Q: A helical glutamate sits amid the antibody loops at this site on a GIY-YIG domain-containing protein from the Patescibacteria group.

The target is: MEGCVYILNTANGNKYIGSTINIERRYNEHAAGKVFSTKNKLPVTLIAFRKFSDVREAAMWEKKYKRSHGQLERDLKKGILVLTPQSKLRPDALPAGQSPLGGARP

The starting Fv is: VH: QVQLQQPGAELVKPGASVKLSCKASGYTFEDSKIHWVKQRPGRGLEWIGRIVVLFDSLKYNEKFKSKATLTVDKPSSTAYMQLSSLTSEDSAVYYCARSPMKPYTGIDYWGQGTTLTVSS VL: QAVVTQESALTTSPGETVTLTCRSSTGAVTEDHSANWVQEKPDHLFTGLIGGTSNRFPGVPARFSGSLIGDKAALTITGAQTEDEAIYFCALEYDYVRVFGGGTKLTVL

How should I read the results?

A: Structures and outcomes alike are computed, with no measurement behind them. Numbering is sequential along each chain, not by an antibody scheme. Binder residues are marked VH or VL; the others, like that glutamate, Glu24, are the target's.

Q: VH Phe55 nestles against Ile23, Glu24, Leu46 and Phe49, with a backbone hydrogen bond to Lys51. What does F55P do?

A: Predicted affinity falls sharply. The antibody binds differently, with the proline against Asn9, Thr10, Ala11 and Pro43. The aromatic ring probably anchors the original, largely hydrophobic site.

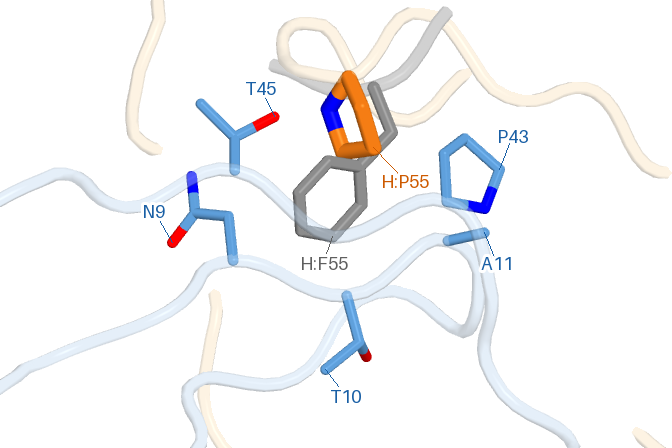
VH F55P near target Asn9, Thr10, Ala11 and Pro43, with the old binder overlaid on the new pose (old side chain gray, new orange, target blue). Here and below, any dashes link polar atoms that lie close in one sampled model; a bond that most other predictions lack is treated as absent in the text.

Q: VL Tyr96 lies against Glu24 and Arg25 and hydrogen-bonds to Asn28. And Y96K?

A: It is expected to hurt badly. No reliable binding mode emerges; lysine lacks the ring and may repel Arg25.

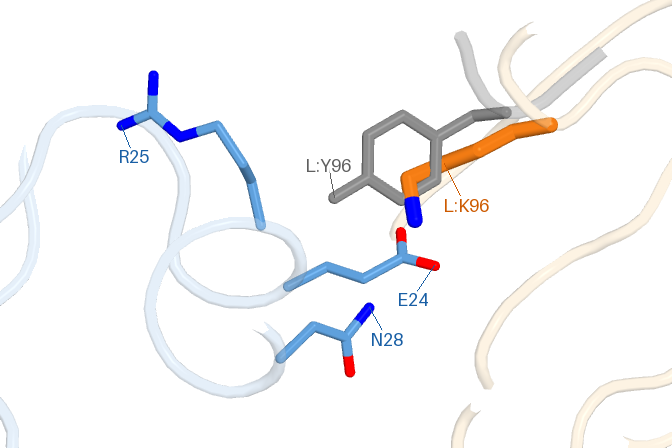
VL Y96K with target Glu24, Arg25 and Asn28.

Q: VH Asp31 rests on Pro85. What about D31K?

A: The predicted effect is positive, so this becomes the reference, the design that later swaps build on. The pose adjusts, and lysine meets Thr84 and hydrogen-bonds to Pro85's backbone, plausibly thanks to its reach.

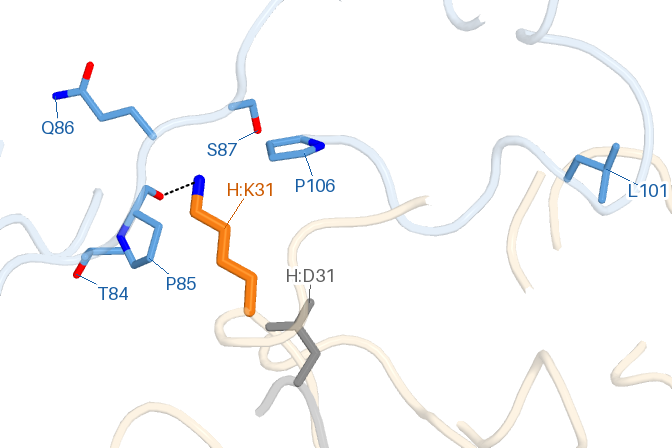
VH D31K with target Thr84, Pro85 and Gln86.

Q: VH Val52 contacts Glu24. Does V52H matter?

A: Predicted affinity is about level, and the reference stays. Histidine still meets Glu24, while VH Ser57 stops packing there in a shifted pose.

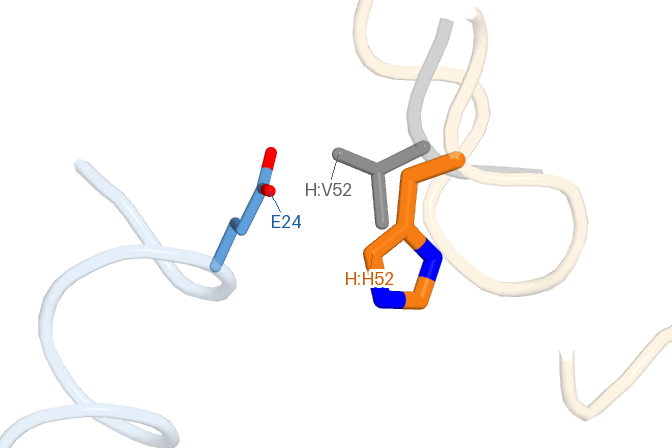
VH V52H beside target Glu24.

Q: Suppose VH V52H comes with E30A and K102G? VH Glu30 touches Pro85, and VH Lys102 grazes Tyr27.

A: The predicted effect is neutral, so none is kept. Those contacts survive a shift, and glycine also grazes Asn28. VH Lys31 gains packing on Pro85 as VH Ser57 loses it on Glu24, perhaps an even trade.

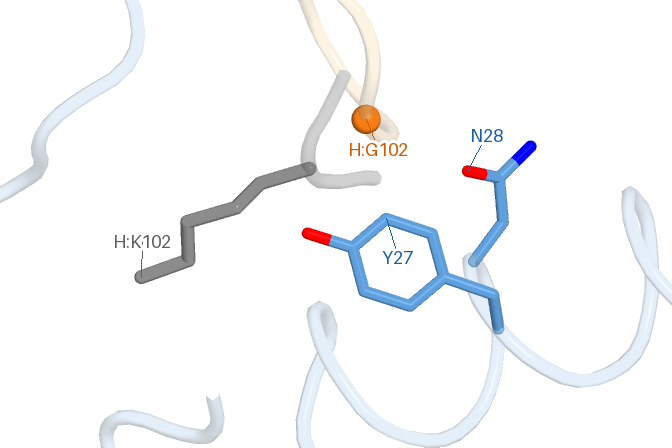
VH K102G with target Tyr27 and Asn28.

Q: What of VH K31L, V52N and S57T? The lysine holds Thr84 and Pro85; valine and serine contact Glu24, serine with a hydrogen bond.

A: This is expected to be a weaker binder. In a shifted pose, asparagine and threonine hydrogen-bond to Glu24, and leucine meets Pro85 and Gln86. Losing lysine's bond may contribute, but no swap is isolated.

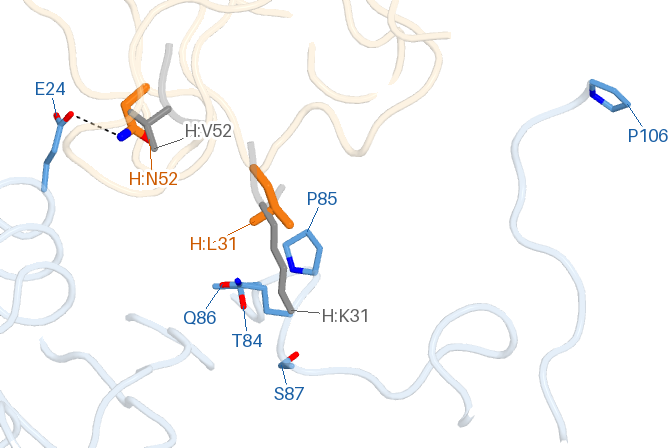
VH K31L and V52N with target Glu24, Pro85 and Gln86.

Q: And replacing that lysine by VH K31Y, with VH Y109A and VL P58W? VH Tyr109 skims target Gly102, and VL Pro58 skims target Ser99 and Pro100.

A: Together they are predicted to destabilize the complex greatly. The pose moves, and the new tyrosine lies on Pro85 and Gln86, bonding to the latter's backbone. Neither other position keeps a steady contact, and the cause is unclear.

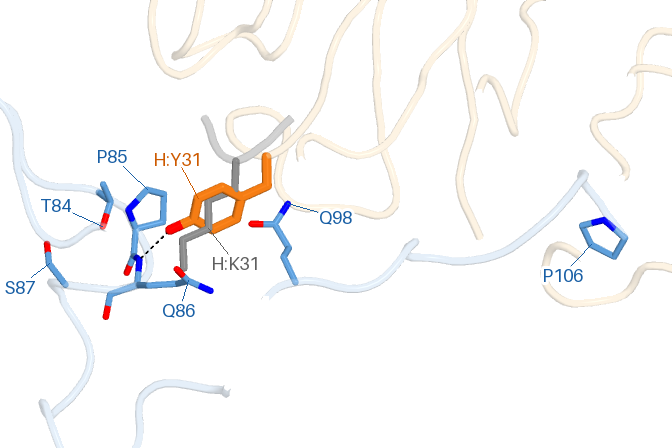
VH K31Y with target Thr84, Pro85 and Gln86.

Q: VH Leu54 sits against Phe49 and Thr84. How does L54S fare?

A: The predicted effect is strongly negative, with no dependable pose. Serine is probably too small and polar to cover Phe49.

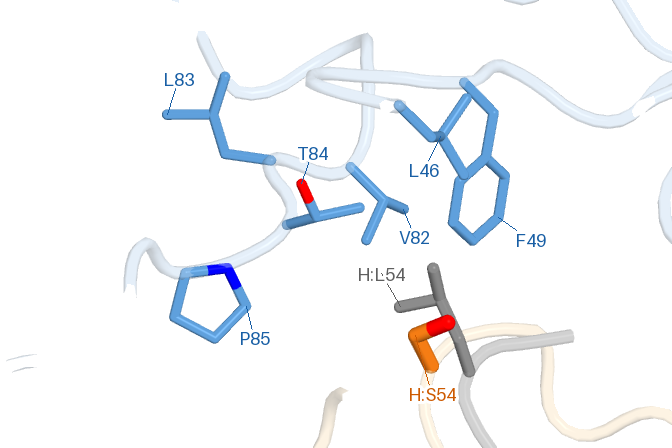
VH L54S with target Leu46, Phe49 and Thr84.

Q: VH Met101 contacts Tyr27, VH Pro103 contacts Asn28 and Ala31, and VL Ser54 has no steady partner. What about VH M101L and P103G with VL S54N?

A: Predicted affinity drops steeply, and the antibody finds no convincing placement. Glycine may loosen a loop that proline shaped to the helix, though the other swaps could share the blame.

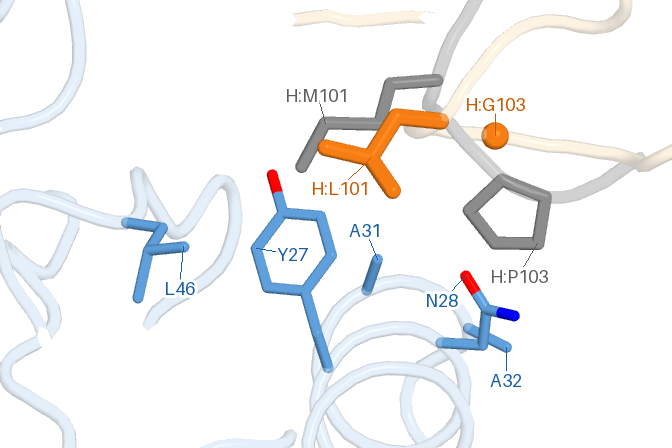
VH P103G and M101L with target Tyr27, Asn28 and Ala31.

Q: Take VH L54V, P103I and Y109M, where the old residues meet Phe49 and Thr84, the helix and, faintly, target Gly102.

A: A much weaker binder is expected. The pose shifts: isoleucine covers Asn28, Ala31 and Ala32, but valine scarcely reaches Phe49 and methionine has no steady partner. Hydrogen bonds from VH Lys31 to Pro85 and VH Tyr104 to Lys34 vanish, as does VH Phe55's contact with Tyr27, suggesting a poorer overall fit.

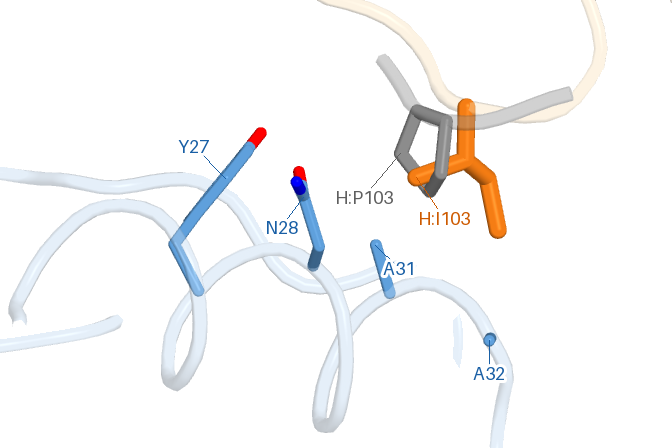
VH P103I with target Asn28, Ala31 and Ala32.

Q: How about VH K31D, V52N and K102N, at the contacts with Thr84 and Pro85, Glu24 and, lightly, Tyr27?

A: They are expected to hurt considerably. VH Asp31 hydrogen-bonds to Gln86 and VH Asn52 to Glu24, while VH Asn102 still grazes Tyr27. The shifted pose costs VH Met101 its packing on Tyr27 and VH Ser57 its packing on Glu24, which may outweigh the new bonds.

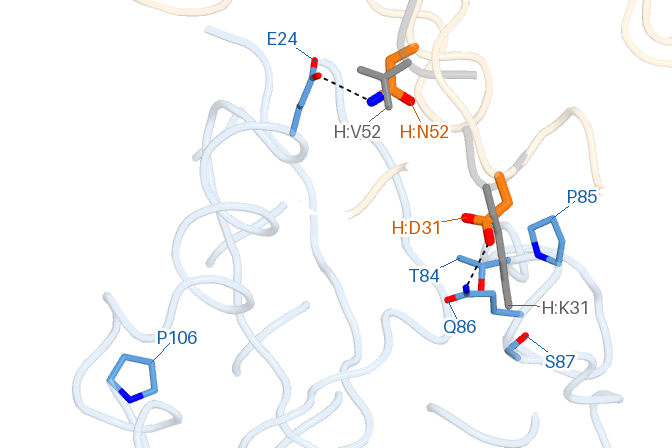
VH K31D and V52N with target Glu24, Pro85 and Gln86.

Q: And VH V52H and S57L, both at Glu24, with VH K102G beside Tyr27?

A: Predicted affinity rises, making this the reference. Histidine stays on Glu24, leucine brushes Ile23 and Glu24, and glycine brushes Tyr27 and Asn28. The pose shifts, and both serine's hydrogen bond and VH Lys31's bond to Pro85 disappear. The other swaps looked neutral earlier, which hints at leucine, but the contacts don't explain the gain.

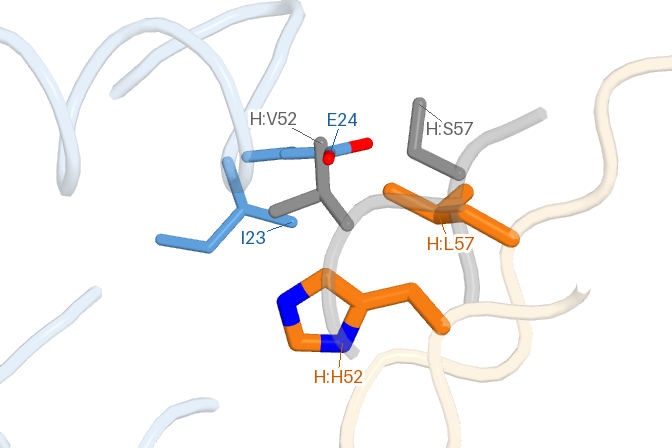
VH S57L and V52H with target Ile23 and Glu24.

Q: VH Thr28 and VH Glu30 touch Pro85, while VL Arg98 has no steady contact. What do VH T28I and E30A with VL R98Q give?

A: Little change is predicted, so the reference stands. Both VH positions keep Pro85 through a shift, and isoleucine adds Ser87 without evident benefit.

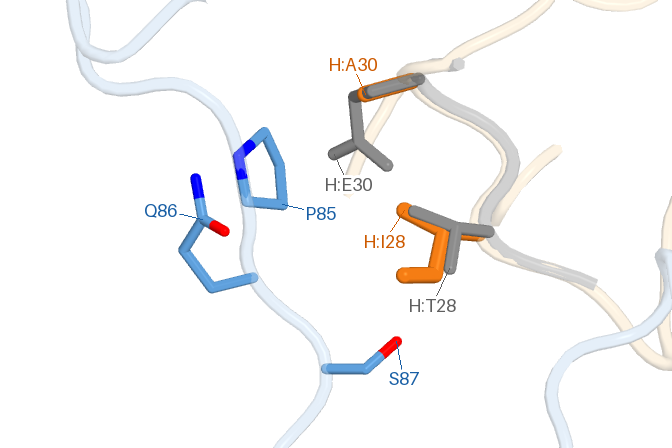
VH T28I and E30A near target Pro85 and Ser87, with the old binder overlaid on the new pose.

Q: VH Leu58 makes no lasting target contact. What about L58I?

A: It is expected neither to help nor to hurt, and isn't kept. Isoleucine likewise stays off the target.

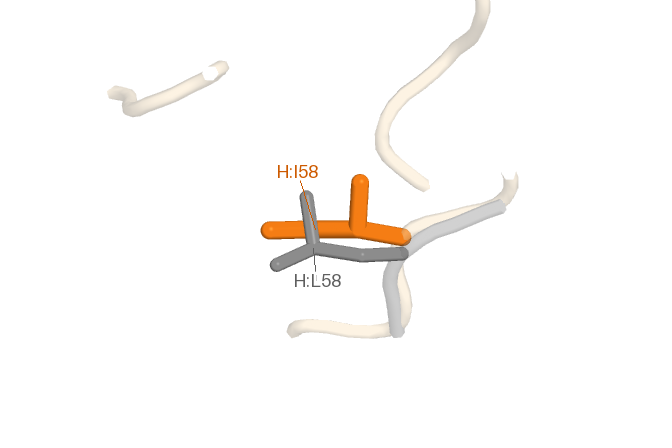
VH L58I, with no target residue near enough to draw.

Q: What if VH L58I joins VH E30A, at Pro85, and VH P100K, whose proline has no steady partner?

A: The combination is predicted to stabilize the complex and becomes the reference. Alanine keeps Pro85, and neither other residue engages the target, yet VL Asp95 gains a salt bridge to Arg25. Lysine might reposition neighboring loops, but it is never tested alone.

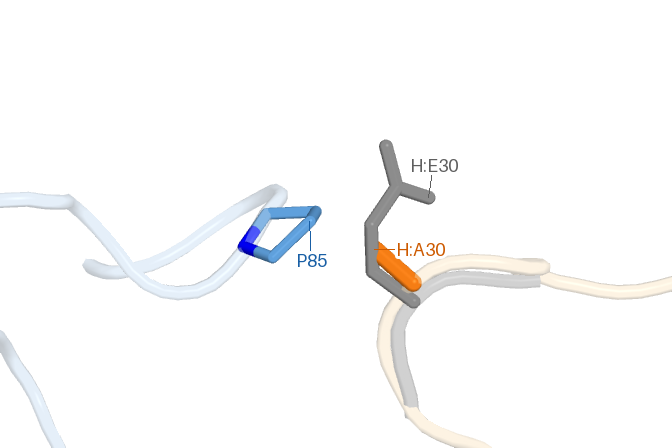
VH E30A beside target Pro85.

Q: VH Arg50 forms a salt bridge with Glu24. What follows from R50M?

A: A large fall in affinity is predicted. Methionine leaves the target, and VH Lys33 takes over the bridge in a shifted pose. VH Gly102 gains a backbone bond to Asn28, but VH Thr28 loses Pro85, VH Pro103 loses Asn28, and VL Asp32 loses its bridge to Lys34. Arginine seems to pair with Glu24 while keeping the other contacts aligned.

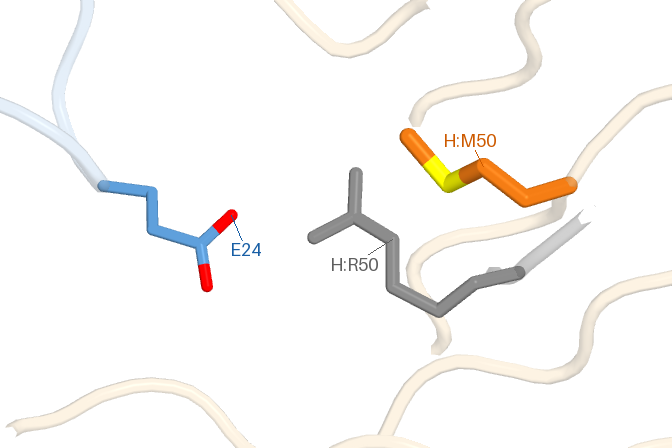
VH R50M beside target Glu24.

Q: Consider VH T28W, P103F and Y104F. Threonine touches Pro85; proline covers Asn28, Ala31 and Ala32; tyrosine meets Ala32 and hydrogen-bonds to Lys34.

A: The predicted effect is severely negative, leaving no trustworthy pose. Added bulk may crowd the helix, and phenylalanine lacks tyrosine's hydroxyl, but these effects can't be separated.

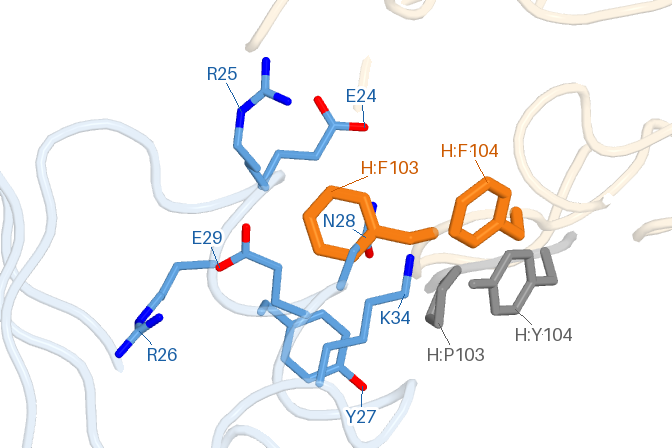
VH P103F and Y104F overlaid on the earlier pose, near target Tyr27, Asn28 and Lys34.

Q: And VH L57P and G102D with VL D32S? Leucine brushes Ile23 and Glu24, glycine brushes Tyr27 and Asn28, and aspartate pairs with Lys34.

A: This design is expected to bind far more weakly, and its placement is uncertain. Loop distortion and the missing salt bridge are both plausible causes.

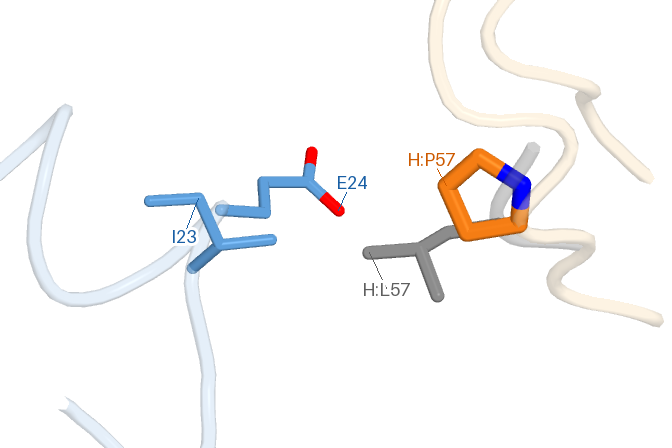
VH L57P overlaid on the earlier pose, near target Ile23 and Glu24.

Q: Which design comes out best?

A: The one carrying VH E30A, D31K, V52H, S57L, L58I, P100K and K102G, with VL unchanged. It has a confidently modelled interface and is expected to be a much stronger binder than the start.

Its sequence is: VH: QVQLQQPGAELVKPGASVKLSCKASGYTFAKSKIHWVKQRPGRGLEWIGRIHVLFDLIKYNEKFKSKATLTVDKPSSTAYMQLSSLTSEDSAVYYCARSKMGPYTGIDYWGQGTTLTVSS VL: QAVVTQESALTTSPGETVTLTCRSSTGAVTEDHSANWVQEKPDHLFTGLIGGTSNRFPGVPARFSGSLIGDKAALTITGAQTEDEAIYFCALEYDYVRVFGGGTKLTVL

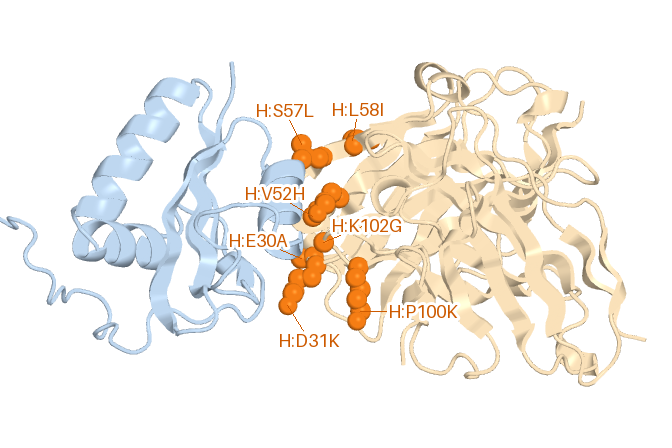
The final complex, with the target pale blue, the binder pale orange and changed side chains as orange spheres.

Q: So what does this target want?

A: The predictions favor large hydrophobic side chains, VH Leu54 and Phe55, over the patch around Phe49, with VH Arg50 paired to Glu24 and VL Tyr96 against Arg25 and Asn28. Single swaps support each of these, as well as lysine over aspartate at VH 31.

Less directly, they favor VH Met101, Pro103 and Tyr104 along the helix, and acidic VL Asp32 and Asp95 facing Lys34 and Arg25. VH 30, 52 and 58 tolerate some change. They disfavor shrinking the hydrophobic anchors, neutralizing the arginine, or trading established packing for extra hydrogen bonds.